# Replacements in a nanobody against a Kribbella AAA domain-containing protein

Our target is an AAA domain-containing protein from Kribbella: MTDGPLLIVLTGLPYCGKTTLARALEQEGATVVELDHINRERGFRIEDGVPMAEWPETIRQAEVRIAQSGAEVVVLSWVNPSERDRQRWRDFASARGMRHLVVYLAADQELLDARRSAAVAAPDRHMLSDKVLQRVQRRFQPPTDALVLDATWSTRKQAELVTAAL

Our starting nanobody, numbered sequentially along its chain: QVQLQESGGGLVQAGGSLRLSCAASGTTSNIYTMGWYRQAPGKERELVASITSDGITKYADSVKGRFTISRDNAKNTVYLQMNSLKPEDTAVYYCAVSSRLLVYRARDYDYWGQGTQVTVSS

This is the structural model for those sequences.
């Protein structure tokens, strides 16, 4: 049936606009699970990077939150840098009878730099160090089996394309 | 409040065509998605087609290639051109509109018309 709960899996580089899209959907009733938030609750400083050995537990906690949410729509927000990471979420959703869609917010470097600079002007966000950002950018594997959205598009247009893929 | 008025339904022979129209009036500035649903006796209401203000469309698999949705943003009117009609297309067709960002289920539509009957005879 097409009426089961929906998992939207966001992927993309830092500053590509994942949080903006997630917040817009949250305002209309979606539940957002953000791995950076879980890491902060676990005591990590996101700006300094989270050790690789810690990610399995953060992912497990995200899975628990999704499974326990009871929400009709859940947005999972993380870089989701590899196909293995993205496939893990597809497998997780399928095992629970959830519909799922992987959504890639594609941004060129000029856009990412501009958005990072704007984030410094709004200091209520934690800023990744240059070292962490460069490492994430080097490790990111652009997806080949996701809905690709242009990060320069309005949130409205992005959501409309998500709708069309469902 | 938004009011929706459907027109264009009727009886047609299999293989024929009909064009449905739906005009929205009232507080229409926030209408982003317009769509057509249909309901046959004893069945659940199902999406036929939807279109956003930017012209992004979605179709049910059963109507792809035969039906075309379009809209006139200046008139707040959505159209459904139905070609190569089959007896299976017999249903009440409902116009619906939404101001939501994510619109993929019937419950995501805020306003509904009264419906117009389409009957396709064999």
């Amino acid at each position: 049936m097409t009426d089961g709960p929906l998992l939207i899996v966001l992927t993309g580089l830092p500053y590509c606009g994942k949080t903006t899209l997630a917040r817009a959907l949250e305002q209309e009733g979606a539940t957002v699970v953000e791995l950076d938030h879980i890491n902060r609750e676990r005591g990590f400083r996101i700006e300094d990077g989270v050790p690789m050995a810690e990610w399995p537990e953060t992912i497990r906690q995200a899975e628990v939150r999704i499974a326990q949410s009871g929400a009709e729509v859940v947005v999972l927000s993380w870089v989701n840098p590899s196909e293995r990471d993205r496939q893990r979420w597809r497998d997780f959703a399928s095992a629970r009878g959830m519909r799922h869609l992987v959504v890639y917010l594609a941004a060129d470097q000029e856009l990412l730099d501009a958005r990072r600079s704007a984030a410094v002007a709004a200091p209520d966000r934690h800023m990744l160090s240059d070292k962490v950002l460069q490492r994430v950018q080097r490790r990111f594997q652009p997806p080949t089996d996701a809905l690709v959205l242009d990060a320069t598009w309005s949130t409205r247009k992005q959501a409309e394309l998500v709708t069309a893929a469902l | 409040q938004v009011q929706l008025q459907e027109s264009g339904g009727g009886l047609v022979q299999a293989g024929g065509s009909l064009r449905l129209s739906c005009a929205a009036s009232g507080t229409t500035s926030n209408i982003y998605t317009m769509g057509w649903y249909r309901q046959a006796p004893g069945k659940e209401r199902e999406l036929v087609a939807s279109i956003t203000s930017d012209g992004i469309t979605k179709y049910a698999d059963s109507v792809k290639g035969r039906f075309t949705i379009s809209r006139d943003n200046a008139k707040n009117t959505v159209y459904l051109q139905m070609n190569s009609l089959k007896p299976e297309d017999t249903a009440v067709y409902y116009c619906a509109v939404s101001s939501r960002l994510l619109v993929y289920r019937a419950r995501d539509y805020d306003y509904w018309g009264q419906g117009t009957q389409v009957t396709v005879s064999s």

Every structure and binding outcome here is a computational estimate, and none has been measured.

## L101F

We begin with L101F in the binder's CDR3, which is predicted to impair binding severely. The leucine nestles among the target's helical residues A24, L25, E28, R156 and A159, and its backbone hydrogen-bonds to E28. With phenylalanine, no reliable complex emerges. The ring is also hydrophobic, but probably too bulky for this space. We keep the starting design as the running best.

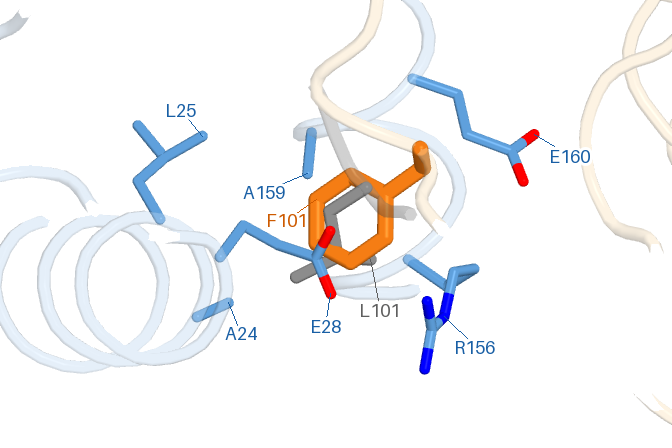
L101F near target A24, L25, E28 and R156, with the old side chain gray, the new one orange and target residues blue. Each close-up shows one of several predicted models, with close polar atoms joined by dashes; the discussion ignores those that don't recur across predictions.

## R100K+R107H

With R100K+R107H, both in CDR3, predicted affinity increases. The lysine keeps the arginine's backbone hydrogen bond to target R156 and also rests against target E28, whose acidic group suits a positive neighbor. At 107, a salt bridge to target E72 becomes a hydrogen bond, while binder R105 gains packing against that glutamate. We cannot divide the credit between the replacements, and both go into the new running best.

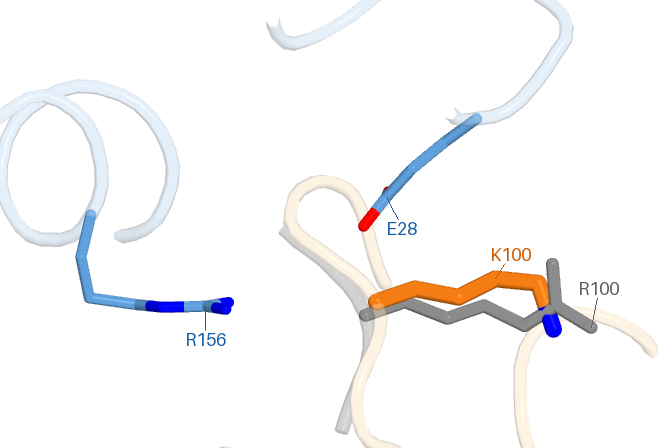
R100K with target E28 and R156.

## K100H

K100H is expected to hurt badly. The lysine lies along target E28, whereas the histidine mutant has no dependable pose. Histidine is shorter, stiffer and mostly neutral, so I infer that this spot prefers the reach and positive charge shared by lysine and arginine. K100 stays.

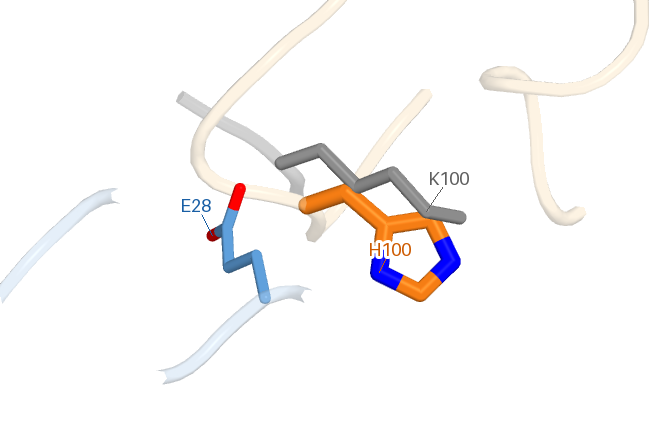
K100H beside target E28, laid onto the earlier design's pose.

## R105N

Further along CDR3 we have R105N, and predicted affinity decreases sharply. The arginine leans on target E72, a loop residue, and forms a salt bridge with it. Short, neutral asparagine cannot make that bridge, which may be why the mutant cannot be placed with confidence. We keep R105.

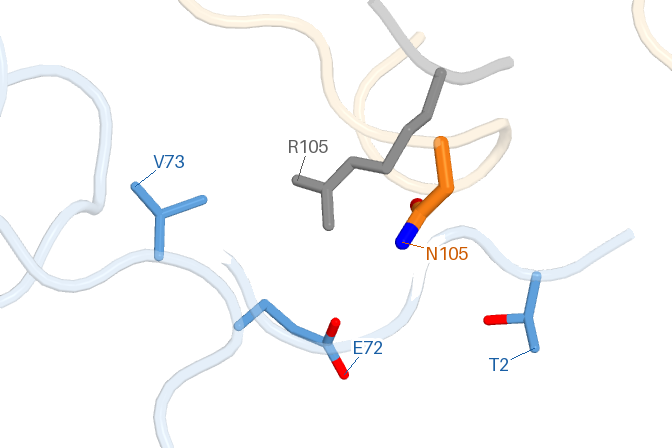
R105N with target T2, E72 and V73.

## S53K+R105N

Now take S53K+R105N, a pair predicted to impair binding greatly. Binder S53, in CDR2, only grazes target E160, and R105 supplies the bridge to target E72. You might expect a lysine near E160 to compensate for losing that bridge, but no credible complex forms. Since R105N does this alone, we learn little about S53K. Neither is kept.

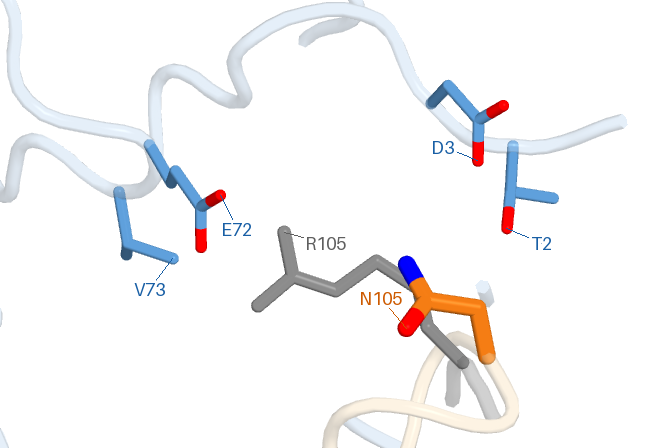
R105N near target D3 and E72, laid onto the earlier design's pose.

## I56F+R105N

For I56F+R105N, the predicted loss of affinity is large. Binder I56, in CDR2, touches target L161, and phenylalanine offers a broader hydrophobic face there. But the arginine that pairs with target E72 is gone, and the pose is too uncertain to show what the ring does. R105N could account for the whole result. The running best stands.

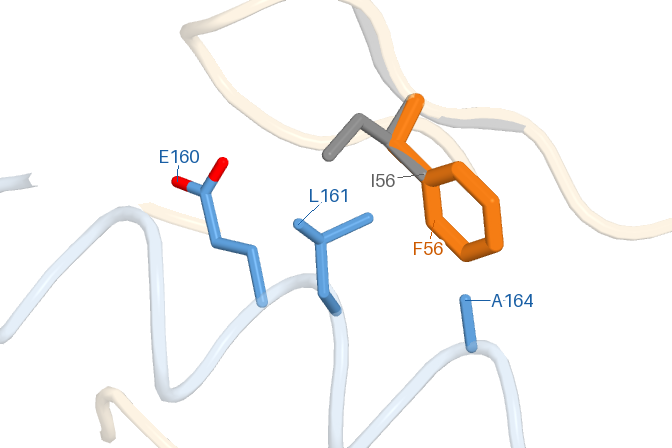
I56F near target E160, L161 and A164, laid onto the earlier design's pose.

## L101V

Back in CDR3, L101V is expected to hurt a great deal. In the running best, the leucine fills its space between the target's helices, with backbone hydrogen bonds to target E28 and T163. Valine is shorter and branches close to the backbone, and it yields no trustworthy pose. Together with L101F, this suggests that the site reads shape as well as hydrophobicity. Leucine remains.

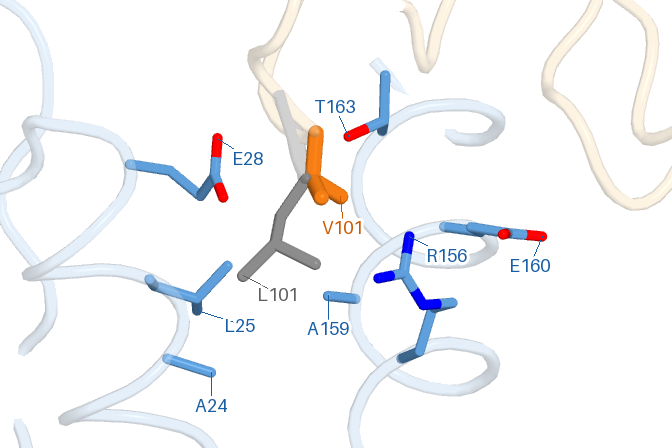
L101V among target A24, L25, E28, R156 and A159.

## K100R+Y104R

Predicted affinity decreases steeply with K100R+Y104R. Before the change, binder K100 contacts target E28 and R156, and binder Y104, also in CDR3, lies against target T2, L6 and L166. Afterward, the binding mode is unresolved. Arginine at 100 was accommodated in the starting design, so I suspect the charge placed against those leucines, although Y104R is not tested alone. We take neither forward.

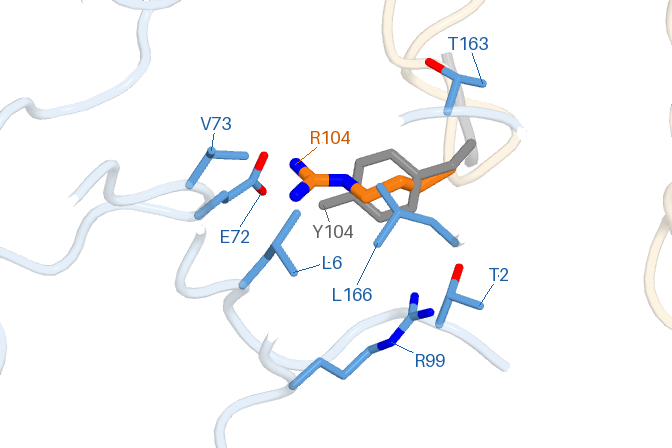
Y104R near target T2, L6 and L166, laid onto the earlier design's pose.

## K100S+Y104D

At the same positions, K100S+Y104D is predicted to impair binding heavily, leaving no convincing complex. Serine lacks the length and charge that lysine brings to target E28. Aspartate removes the ring from target L6 and L166 and puts a negative charge near target E72. Either could be responsible, and we drop both.

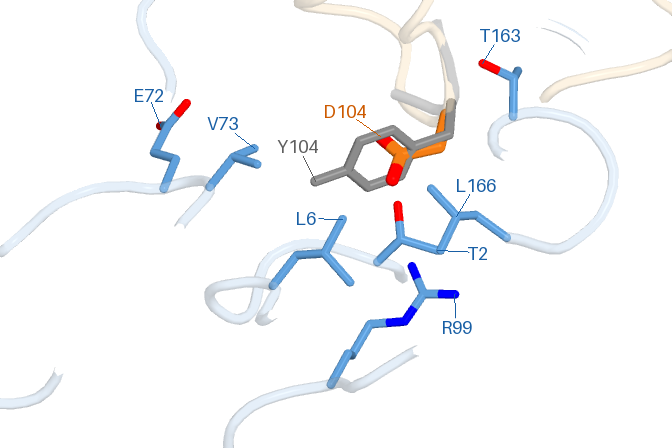
Y104D near target L6, E72 and L166, laid onto the earlier design's pose.

## K58Y+R105Q

Here is K58Y+R105Q, which is expected to hurt considerably. Binder K58, in CDR2, hydrogen-bonds to the backbone of L166, the end of the target chain shown, while R105 pairs with target E72. The mutant loses both positive charges and has no reliable placement. We cannot tell which replacement matters more, and the running best is unchanged.

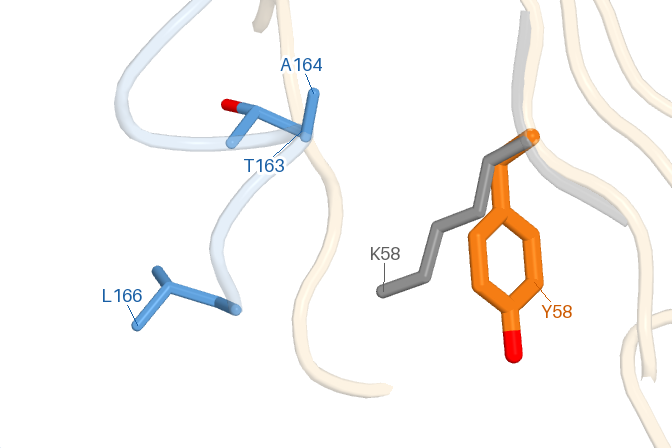
K58Y near target T163, A164 and L166, laid onto the earlier design's pose.

## L101F+R105Q

L101F+R105Q brings a large decrease in predicted affinity. It disturbs both the leucine seated between the target's helices and the salt bridge to target E72, and no dependable contacts can be read from the mutant. L101F was already damaging alone, so this says little about glutamine. We set the pair aside.

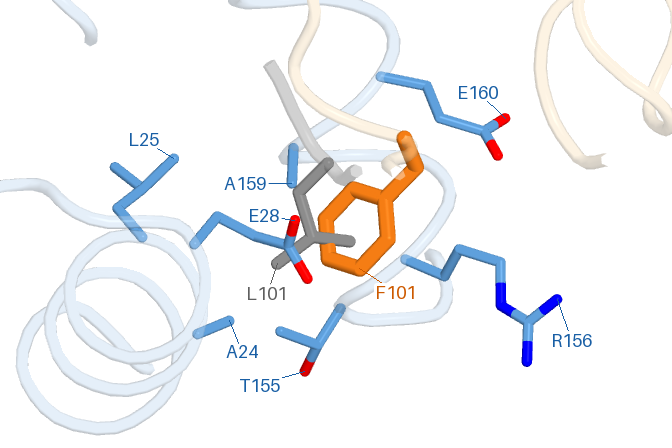
L101F among target A24, L25, E28, R156 and A159.

## I56F

On its own, I56F is predicted to improve binding. Where isoleucine touches only target L161, phenylalanine spreads across target W153, K157, E160 and L161. The ring plausibly gains by covering the tryptophan, the leucine and the nonpolar stems of the charged residues.

Nearby, binder S53 and D54 gain backbone hydrogen bonds to target E160, and D54 settles against target K157. At target E72, binder H107 loses its hydrogen bond and R105 its packing, though the salt bridge survives. I56F joins the running best. Notice that its earlier pairing with R105N concealed a useful replacement.

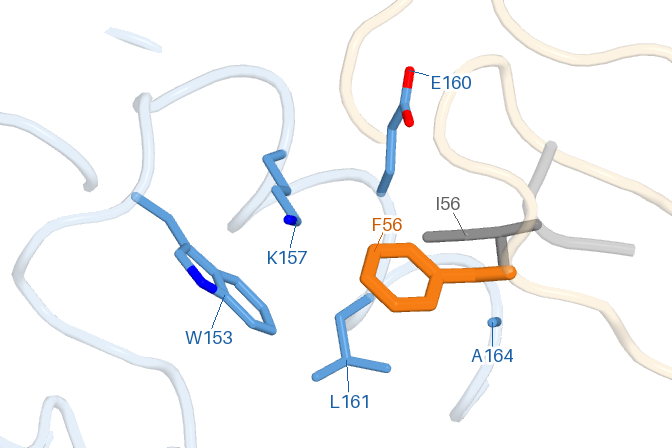
I56F with target W153, K157, E160 and L161.

## D54S

Next is D54S in CDR2, and predicted affinity increases. The aspartate holds a negative charge close to target E160, which is also negative. Serine preserves the packing on target K157 and the backbone hydrogen bond to E160, and its hydroxyl adds a hydrogen bond to that glutamate. Trading repulsion for a polar partner likely explains the gain, and we carry D54S forward.

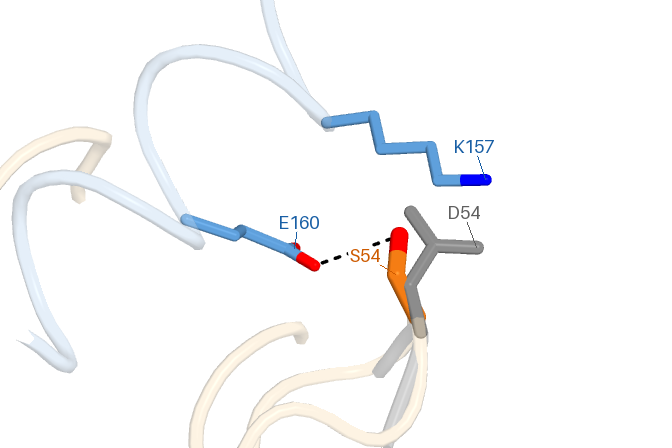
D54S with target K157 and E160.

## S53K+R105N

On this updated background, S53K+R105N is predicted to impair binding drastically. Binder S53 now hydrogen-bonds to target E160 through both backbone and side chain, so lysine displaces a well-engaged residue, while asparagine removes the bridge to target E72. The pose is again uncertain. The changes in CDR2 do not rescue this pair, and we leave it out.

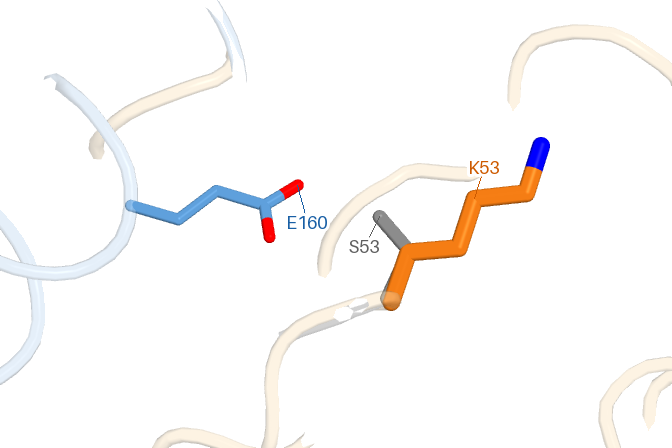
S53K beside target E160, laid onto the earlier design's pose.

## Y32N

Moving to CDR1, Y32N leaves predicted affinity about the same. Asparagine rests against target R156 as tyrosine does, suggesting that this contact needs no aromatic ring. The backbone hydrogen bonds from binder S53 to target E160 and from binder K100 to target R156 disappear without evident cost. The running best keeps Y32.

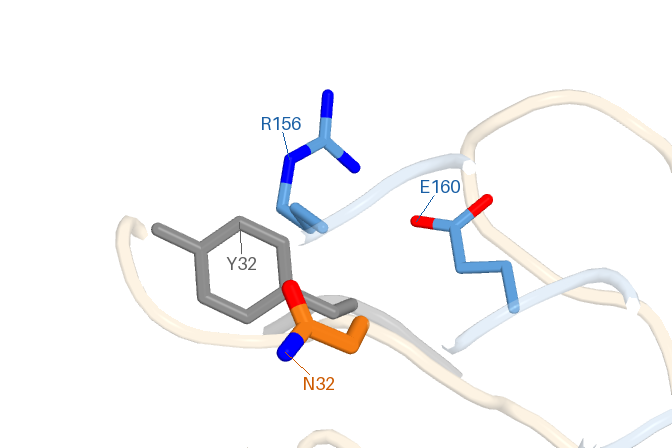
Y32N with target R156 and E160.

## V103I

V103I, in CDR3, is expected neither to help nor to hurt appreciably. Isoleucine retains valine's backbone hydrogen bond to target T163 and adds side-chain packing there. Binder K100 gains contact with target E28, and binder L102 with target V73 and L166. However, K100 loses its hydrogen bond to target R156, and binder L101 withdraws from target L25 and A159. These shifts may simply cancel, and we stay with valine.

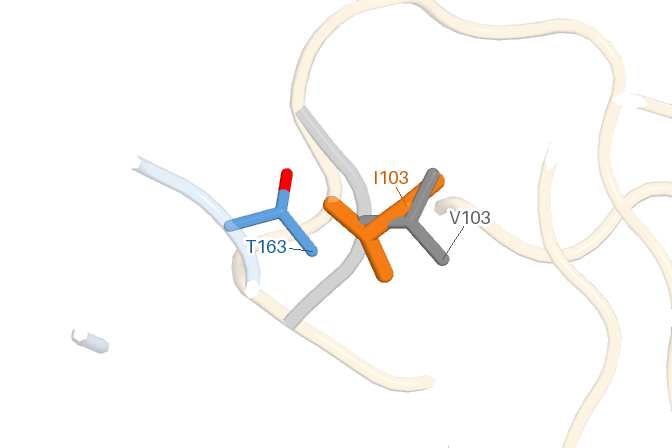
V103I beside target T163.

## K58F

With K58F, predicted affinity decreases dramatically. In the running best, the lysine lies against target L166, so a hydrophobic ring might seem suitable, yet the mutant has no credible pose. That contact alone does not explain the loss. Lysine's flexibility or charge may matter near the chain's end, which would also fit K58Y+R105Q. We retain K58.

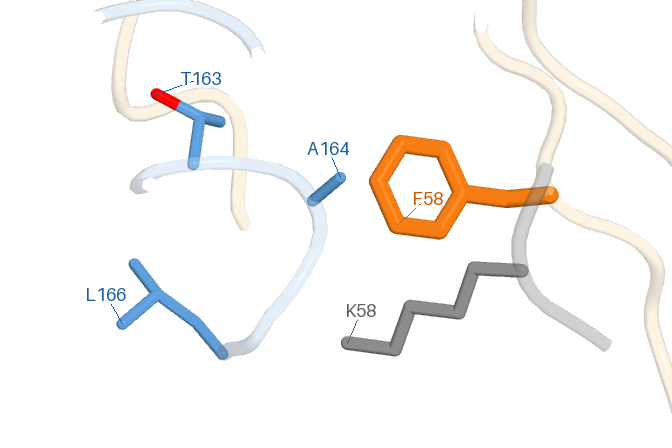
K58F near target T163, A164 and L166.

## R105K

R105K makes essentially no difference to predicted binding. Lysine preserves the salt bridge to target E72, packs against E72 and target D3, and hydrogen-bonds to the D3 backbone. Elsewhere, binder L102 exchanges target L25 for V73 and L166, and binder K58 comes close to the like-charged target R99. Set beside the asparagine and glutamine mutants, this suggests that a long, positive side chain is what counts at 105. The running best keeps arginine.

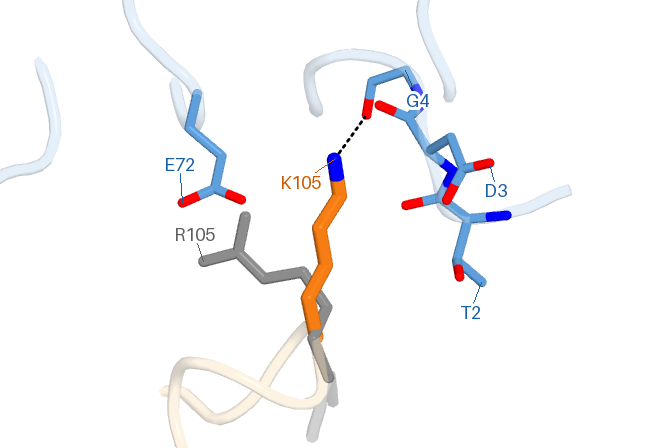
R105K with target D3 and E72.

## What this target wants from a binder

The overall best design carries D54S+I56F+R100K+R107H. Its modelled interface is confident, and it is predicted to bind far better than the starting nanobody.

Its sequence is: QVQLQESGGGLVQAGGSLRLSCAASGTTSNIYTMGWYRQAPGKERELVASITSSGFTKYADSVKGRFTISRDNAKNTVYLQMNSLKPEDTAVYYCAVSSKLLVYRAHDYDYWGQGTQVTVSS

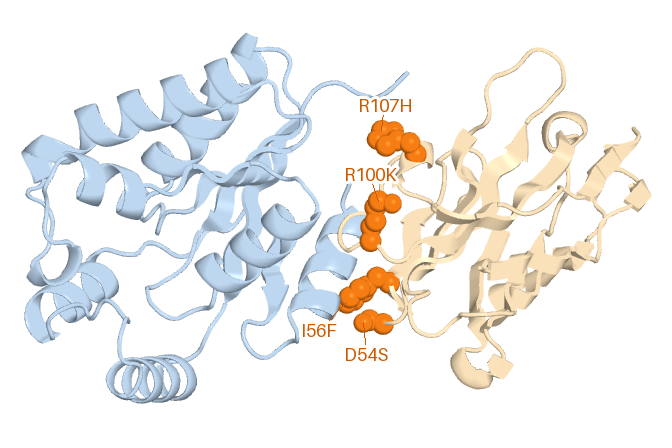
The whole final complex, with the target pale blue, the binder pale orange and side chains that differ from the start as orange spheres.

In CDR3, the predictions favor leucine at 101, fitted among target A24, L25, E28, R156 and A159, and a long, positive side chain at 105 for target E72. They support lysine or arginine at 100, near target E28; lysine's advantage is seen only together with H107, which ends up making no clear contact. Binder L102 and Y104 cover the target's hydrophobic L25, V162, L6 and L166, while backbone hydrogen bonds tie the loop to target E28, R156 and T163.

In CDR2, they favor an aromatic face at 56 across target W153, K157 and L161, and small hydroxyl-bearing residues at 52 through 54 around target E160. Lysine remains the choice at 58. There is more latitude at binder positions 32 and 103, which accept asparagine and isoleucine respectively.

The predictions argue against an acid at 54, phenylalanine at 58, histidine at 100, phenylalanine or valine at 101, and losing the positive charge at 105. A charged residue at 104 also looks risky, though that evidence comes only from paired replacements.